# Side-chain replacements in a minibinder against a DUF1493 family protein

The starting design is a helical minibinder of 93 residues, modelled against a DUF1493 family protein from Enterobacterales.

Target sequence: MQNIEKEIIEFIDRDYNPRKYFLFGPKRPVTLDTRIRDDLKLVFEDNEELLQTYFHRWRVEPGNFEILDYFHPGYLGRKEPDPHKPLTIAMLVESAKAGRWLYE

Starting design: MSLRLRVFERLARKFVELFPDAEPDERYDRRVRAALAEALRGDEDAEEALFNLAKSRYRREATKGIESDDAKMERFREVLRELAEDVLAYLAQ

Here is the predicted structure of the unmutated complex.
Amino acid sequence: MQNIEKEIIEFIDRDYNPRKYFLFGPKRPVTLDTRIRDDLKLVFEDNEELLQTYFHRWRVEPGNFEILDYFHPGYLGRKEPDPHKPLTIAMLVESAKAGRWLYE
Amino acid sequence: MSLRLRVFERLARKFVELFPDAEPDERYDRRVRAALAEALRGDEDAEEALFNLAKSRYRREATKGIESDDAKMERFREVLRELAEDVLAYLAQ
């Protein structure tokens, strides 16, 4: 019954979506279309933490998930020509509903 | 200097006050220097990268030695509230 979509969006918005002036000002919207790497611009270590918490909290079997398919360790939150797979909140939500990582 | 850069500068100074025993972090320092160079040339994405770098650095030091995920989050939120008060006071001068 619980709304997994709402839970995951709230988790990311609370802990991984800083305001324009760090703790002040407007936030960008966090939606199913939000790209974890490109829109939130988190450093690699924060992406590791986000994903570790996600897999644990929503009991998602990781299967063939490989973080380096989605994030470069030296990433500074800027657009880069490096071709990494996109990772969206929708992908997190759908895998949580299935109980296992759905993507290659 | 932009408002974001003024905020970042204050966060960097406050870090030394809150965590005087933190070890230098060469990787973090290199990343900050690179992002700062871009931000000074007007790159707004680099300004945001500076905030994400600062947040990650604060999170690591604030939660050092804490085992419980709930306790880590509570401690980090306490530090963020203190930072918000400090930055607001600074900007009001």
């Amino acid at each position: 019954m619980q709304n997994i979509e709402k839970e995951i969006i709230e988790f990311i918005d609370r802990d991984y979506n800083p305001r324009k002036y760090f703790l002040f000002g407007p936030k960008r919207p966090v939606t199913l279309d939000t790209r974890i790497r490109d829109d939130l611009k988190l450093v690699f270590e924060d992406n590791e933490e986000l994903l570790q918490t996600y897999f644990h909290r929503w009991r998602v079997e990781p299967g063939n998930f490989e973080i380096l398919d989605y994030f470069h360790p030296g990433y500074l939150g800027r657009k880069e020509p490096d071709p990494h797979k996109p990772l969206t909140i929708a992908m997190l939500v759908e895998s949580a509903k299935a109980g296992r990582w759905l993507y290659e | 200097m932009s408002l974001r850069l003024r905020v970042f500068e204050r966060l960097a100074r406050k870090f030394v006050e809150l965590f005087p025993d933190a070890e230098p972090d060469e990787r973090y320092d290199r990343r900050v220097r690179a992002a700062l160079a871009e931000a000074l040339r007007g790159d707004e994405d680099a300004e945001e990268a500076l905030f994400n770098l600062a947040k990650s650095r604060y999170r690591r030091e604030a939660t050092k030695g804490i085992e419980s995920d709930d306790a880590k989050m509570e401690r980090f939120r306490e530090v963020l509230r203190e930072l918000a008060e400090d930055v607001l006071a600074y900007l009001a001068q």

Binder helices 1, 3 and 4 gather around a hydrophobic target loop made of Y21, F22, L23 and F24. Salt bridges flank this patch, joining binder R31 to target E45, D45 to target K41, E48 to target R28 and K41, R59 to target E49, and R77 to target D15.

Every structure here, and every gain, loss or neutral effect, is computed rather than measured. Each mutant is built from and compared with the baseline, the best design up to that point.

## R31L, E38I and F51I

What happens when the binder takes R31L, E38I and F51I together?

The mutant ranks far lower and is set aside. In the baseline, R31 pairs with target E45 and hydrogen-bonds to the P73 backbone, E38 lies against target R78, and F51 meets target Y21 and F22. Leucine cannot supply arginine's polar bonds, but the mutant cannot be placed reliably, and no single replacement can be blamed.

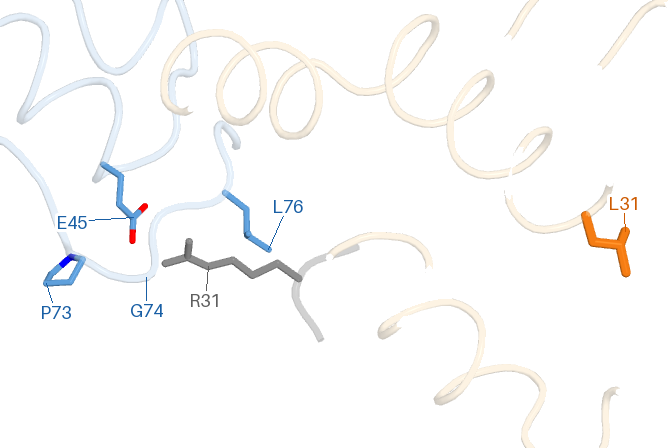
R31L laid onto the baseline pose near target E45, P73 and L76, with the old side chain gray, the new one orange and target residues blue. The close-ups each come from a single predicted structure, whose polar contacts are dashed; a bond that most other predictions lack is treated as absent in the text.

## R31M, E48K and R59D

How does the combination of R31M, E48K and R59D fare?

Predicted binding is sharply reduced, and no dependable pose emerges. All three original side chains form salt bridges. Methionine removes the charge facing target E45, while the other replacements would put lysine beside target R28 and K41 and aspartate beside target E49. Lost attraction and added repulsion are a plausible joint cause.

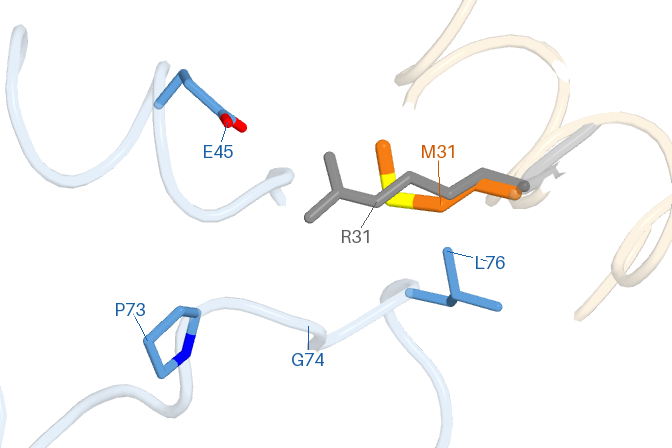
R31M superimposed on the baseline pose, with target E45, P73 and L76.

## R77Q

What does R77Q do in binder helix 4?

Predicted binding is essentially unchanged, so the starting design stays. Arginine pairs with target D15 but also sits near the positive charge of target R14, whereas glutamine only grazes them. An attraction and a repulsion may cancel in this particular setting.

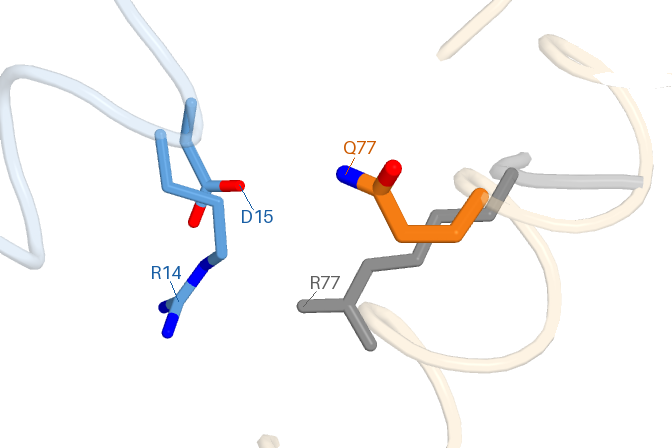
R77Q beside target R14 and D15.

## N52E

Does N52E in binder helix 3 make a difference?

The mutant ranks about level and is not kept. Asparagine's hydrogen bond to the target K41 backbone gives way to a contact between glutamate and target L76. Elsewhere, binder D45 loses its salt bridge to target K41 while A54 reaches target F22, suggesting a roughly even trade.

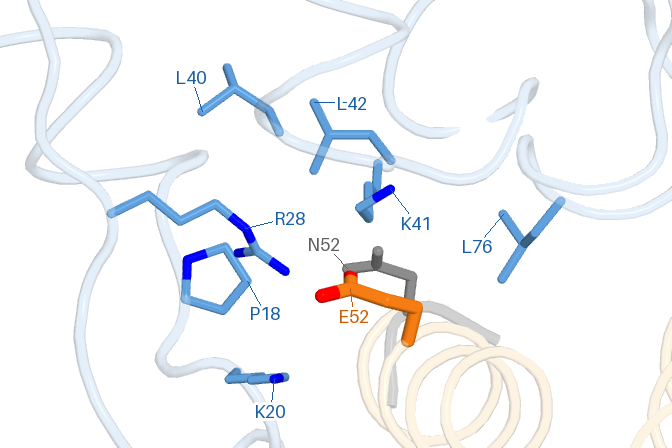
N52E among target residues including K41, L42 and L76.

## L3M

What is the effect of L3M, near the start of binder helix 1?

It is predicted to stabilize the complex, and this mutant becomes the baseline. The local contacts do not explain why: leucine rests against target Y21, while methionine has no lasting partner. Other contacts shift, with binder E48, A49 and K55 reaching target K20, L76 and P18 respectively, though some are also lost.

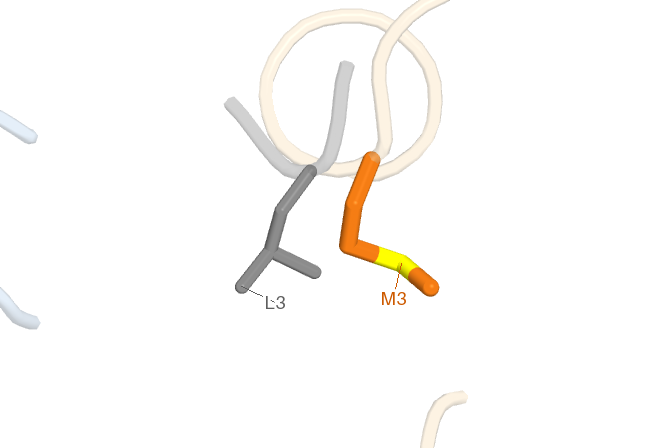
L3M with the old binder laid onto the new pose and no target residue near enough to draw.

## A35R, L53K and R59K

How does the baseline respond to A35R, L53K and R59K?

This mutant is predicted to bind far worse and has no trustworthy placement. Binder L53 covers target L76, which A35 just brushes, so the replacements would bring charges to a hydrophobic spot. Lysine may also fail to reproduce R59's contacts with target E49, Y16 and the D15 backbone. These effects cannot be separated.

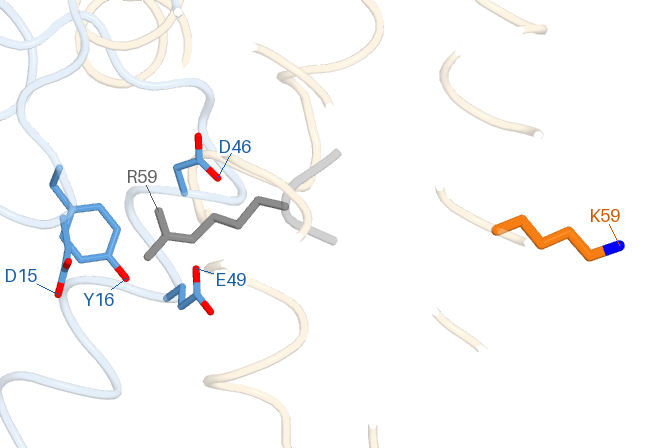
R59K overlaid on the baseline pose, with target D15, Y16, D46 and E49.

## R31L

What does R31L do by itself?

Predicted binding is reduced, and arginine stays. Leucine finds a nonpolar partner in target L76 but gives up the salt bridge to target E45 and the hydrogen bond to the P73 backbone. This part of binder helix 2 appears better suited to a polar side chain.

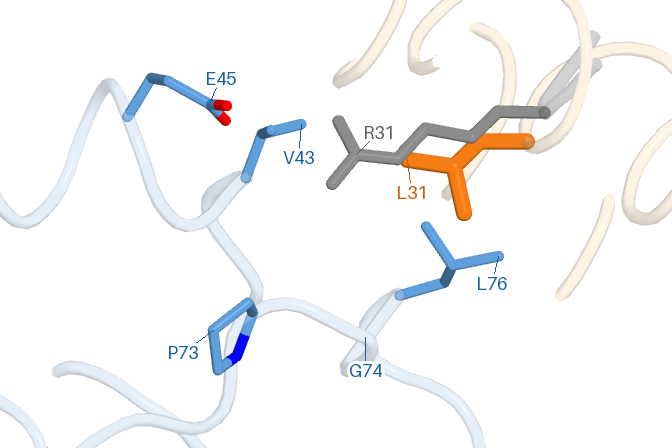
R31L with target V43, E45, P73 and L76.

## R77Q with M3 present

How does R77Q fare now that the binder carries M3?

Here it ranks lower and is dropped. Glutamine touches target R14 and turns the salt bridge with D15 into a hydrogen bond. Binder F76 and L83 also lose contact with target F22 and L23. Since the same replacement is neutral in the starting design, its cost probably depends on how helix 4 sits.

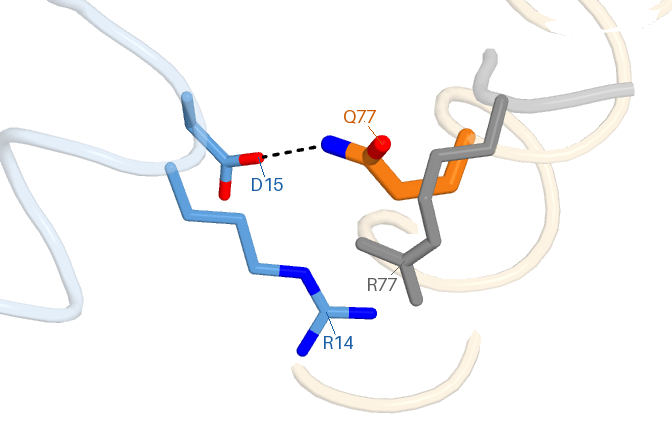
R77Q in the binder carrying M3, next to target R14 and D15.

## K55R

Does exchanging one positive side chain for another, K55R, matter?

Predicted binding is improved, and R55 joins M3 in the baseline. Like lysine, arginine lies along target P18 and F22, but it adds a salt bridge to target D46. Its longer reach and broad charged tip probably let it serve the hydrophobic loop and the nearby acid at once.

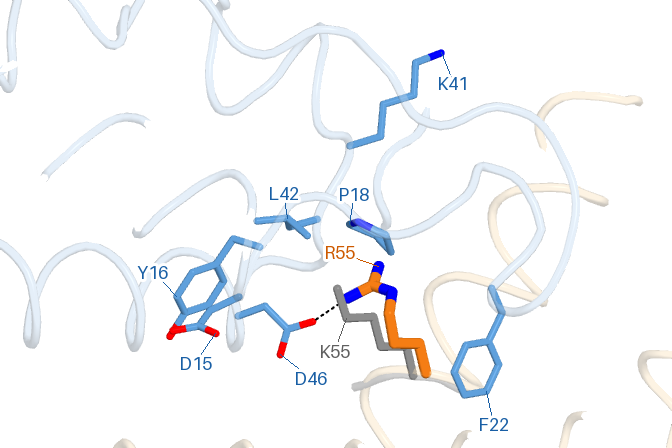
K55R amid target residues including P18, F22 and D46.

## F51L, R77Q and L80V

What comes of combining F51L, R77Q and L80V?

The mutant ranks higher, and all three replacements are carried forward. The smaller L51 still meets target Y21 and F22, and V80 still meets F22. Q77 trades the salt bridge to target D15 for a hydrogen bond to the R14 backbone.

Binder M3 now reaches target Y21 and F24, and R4 bonds to the target K20 backbone. Smaller side chains may let the loop settle closer to helix 1, though no replacement can be credited alone.

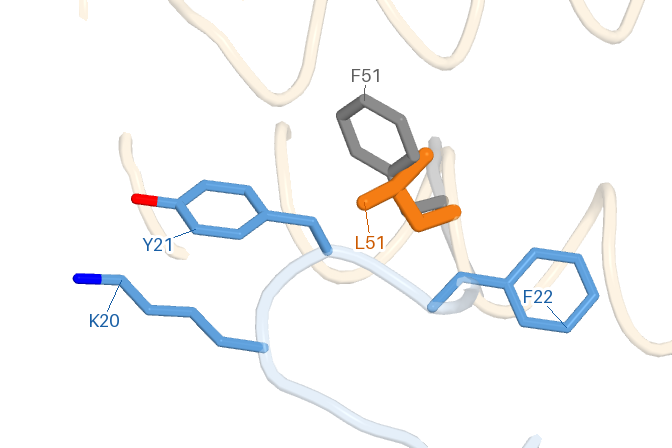
F51L against target K20, Y21 and F22.

## R59E

What if R59E reverses a charge on binder helix 3?

The replacement is predicted to destabilize the complex and is not adopted. Arginine forms a salt bridge with target E49, whereas glutamate places a negative charge near both D46 and E49. Repulsion from this acidic patch is the likely cost.

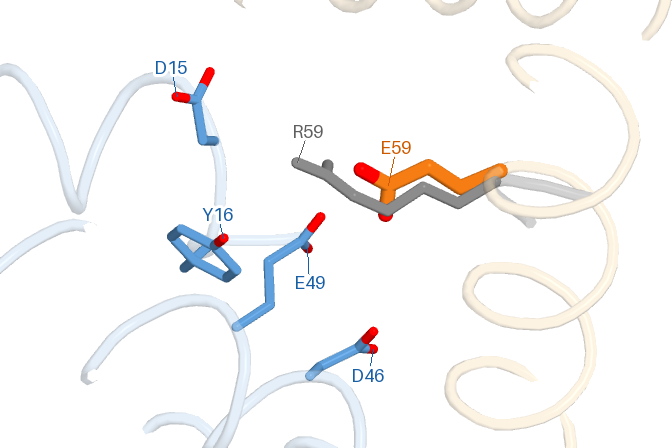
R59E facing target D15, Y16, D46 and E49.

## M3L

What follows when M3L restores the binder's original leucine?

Predicted binding hardly moves, and M3 remains. Leucine keeps the contact with target Y21 but not the one with F24. Methionine's earlier advantage therefore seems to depend on the surrounding sequence.

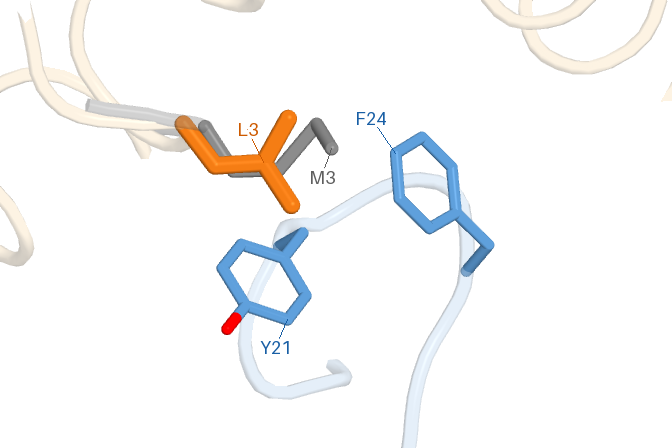
M3L alongside target Y21 and F24.

## S56I, R59H and M73Y

Where does a mutant with S56I, R59H and M73Y rank?

It ranks about the same, leaving the baseline in place. S56 touches target V43 and hydrogen-bonds to D46, while isoleucine simply leans on target E45 and D46. H59 loses the salt bridge to target E49, and Y73 retains target R14 but not D15. New packing may offset these losses, and the bridge to E49 appears dispensable in this combination.

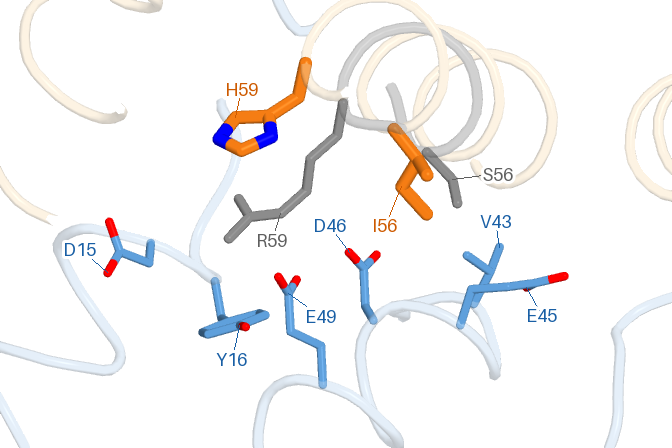
S56I and R59H with target residues including V43, E45, D46 and E49.

## L51F, S56F and K72Y

What do the aromatic replacements L51F, S56F and K72Y bring?

Predicted binding is greatly reduced, with no reliable bound arrangement. In the baseline, L51 meets target Y21 and F22, S56 sits against target V43 and D46, and K72 scarcely reaches target E49. Crowding is possible, but the cause is unresolved, and earlier baselines do accommodate F51.

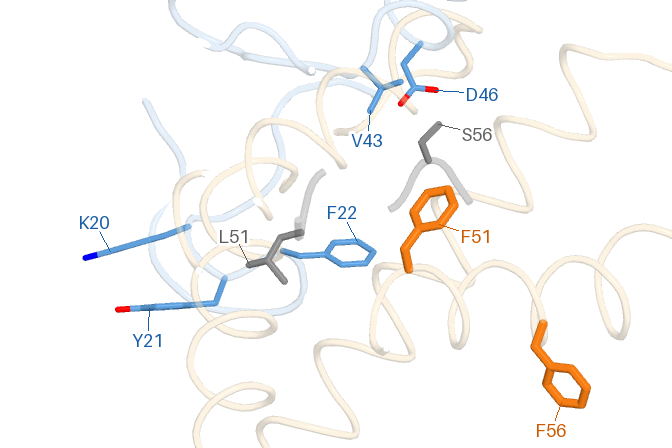
S56F and L51F laid onto the baseline pose, with target Y21, F22, V43 and D46.

## R30A, R55Q and A84V

How do R30A, R55Q and A84V affect the complex?

Together they are predicted to destabilize it strongly. Binder position 30 has no persistent target contact in either form, and V84 touches target L23 as alanine does. Q55 stays against target P18 and F22 but loses the salt bridge to D46 and the hydrogen bond to the D15 backbone. That loss is the leading suspect, consistent with K55R, although it is not isolated here.

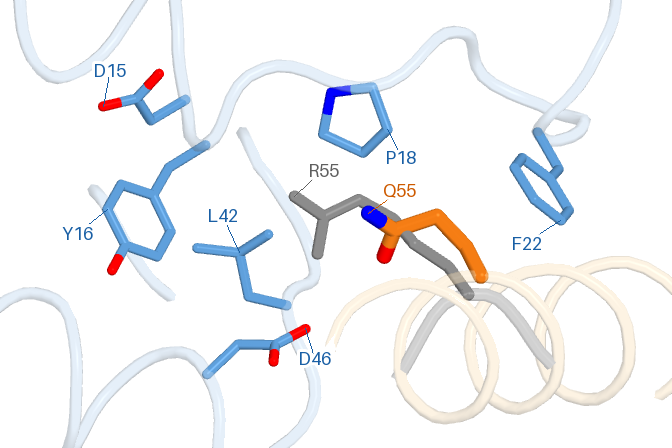
R55Q near target D15, P18, F22 and D46.

## R31Q

What happens with the polar but uncharged replacement R31Q?

Predicted binding is about unchanged, and R31 is retained. Glutamine gives up the salt bridge to target E45 and rests against Y75, while binder R27 gains a hydrogen bond to the target P73 backbone. Polarity may matter more than charge here, although the comparison with R31L spans different baselines.

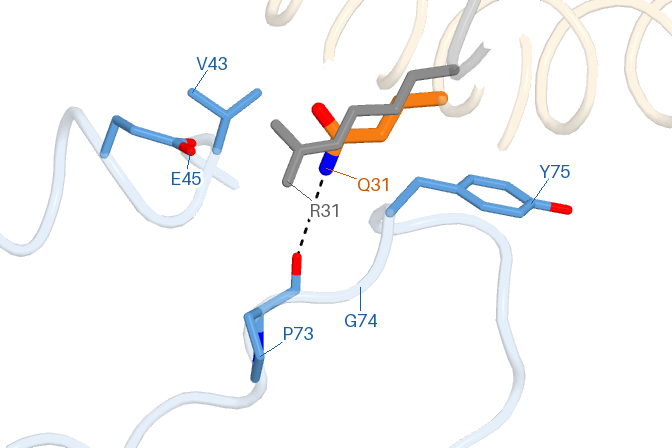
R31Q beside target E45, P73 and Y75.

## Q77E

Does adding a negative charge through Q77E alter the ranking?

The mutant ranks roughly level, so Q77 stays. Glutamate loses the hydrogen bond to the target R14 backbone and sits near the like charge of D15. These contacts look unfavorable and do not explain the neutral result.

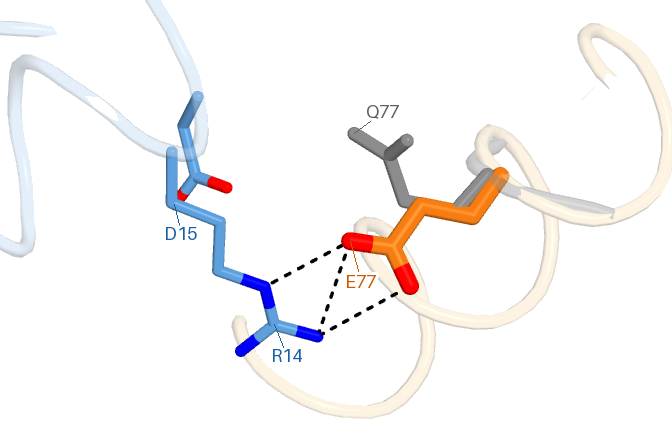
Q77E next to target R14 and D15.

## A84R

What does the much longer side chain of A84R do?

The mutant is predicted to bind about as well as the baseline and is not kept. Arginine touches target L23 just as alanine does, presumably through its nonpolar stem, and gains no charged partner.

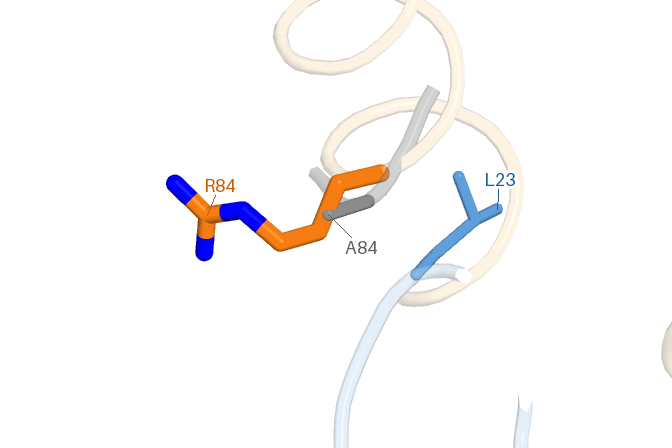
A84R with target L23.

## The final design and what the target wants

The best design overall carries L3M, F51L, K55R, R77Q and L80V. It ranks far higher than the start, and its interface is predicted with confidence.

Final sequence: MSMRLRVFERLARKFVELFPDAEPDERYDRRVRAALAEALRGDEDAEEALLNLARSRYRREATKGIESDDAKMERFQEVVRELAEDVLAYLAQ

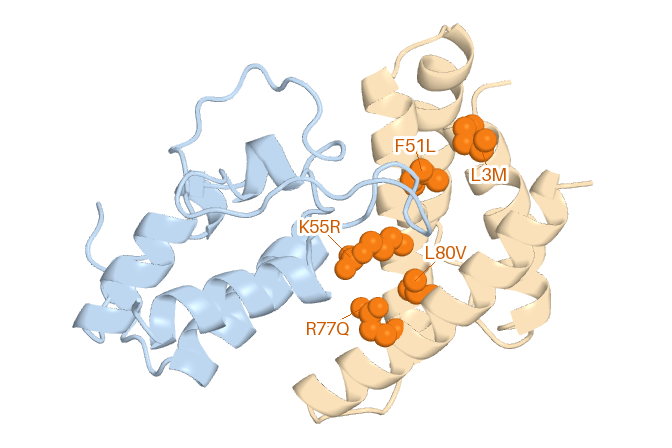
The whole final complex, with the target pale blue, the binder pale orange and side chains that differ from the start as orange spheres.

The predictions favor a hydrophobic cradle for the target loop from Y21 to F24, supplied by binder M3, V7, L11, L51, F76, V80, L83, A84, V87, L88 and L91. Moderate size serves at positions 51 and 80, at least alongside Q77.

Around that cradle they favor complementary polar groups. The clearest case is arginine at binder position 55, which spans target P18, F22 and D46. Binder S56 and R59 also face the acidic patch at target D46 and E49, while binder R27 and R31 pair with target E45. The binder's acids D43, D45 and E48 meet the target's basic R78, K41 and R28. In the final setting, binder position 3 tolerates leucine, 31 glutamine, 77 glutamate and 84 arginine.

The predictions disfavor an acid at binder position 59 and leucine at 31. On the less direct evidence of combined replacements, they also argue against removing R55, reversing the charge of E48, placing charges against target L76, or adding aromatic bulk at binder positions 51, 56 and 72 together.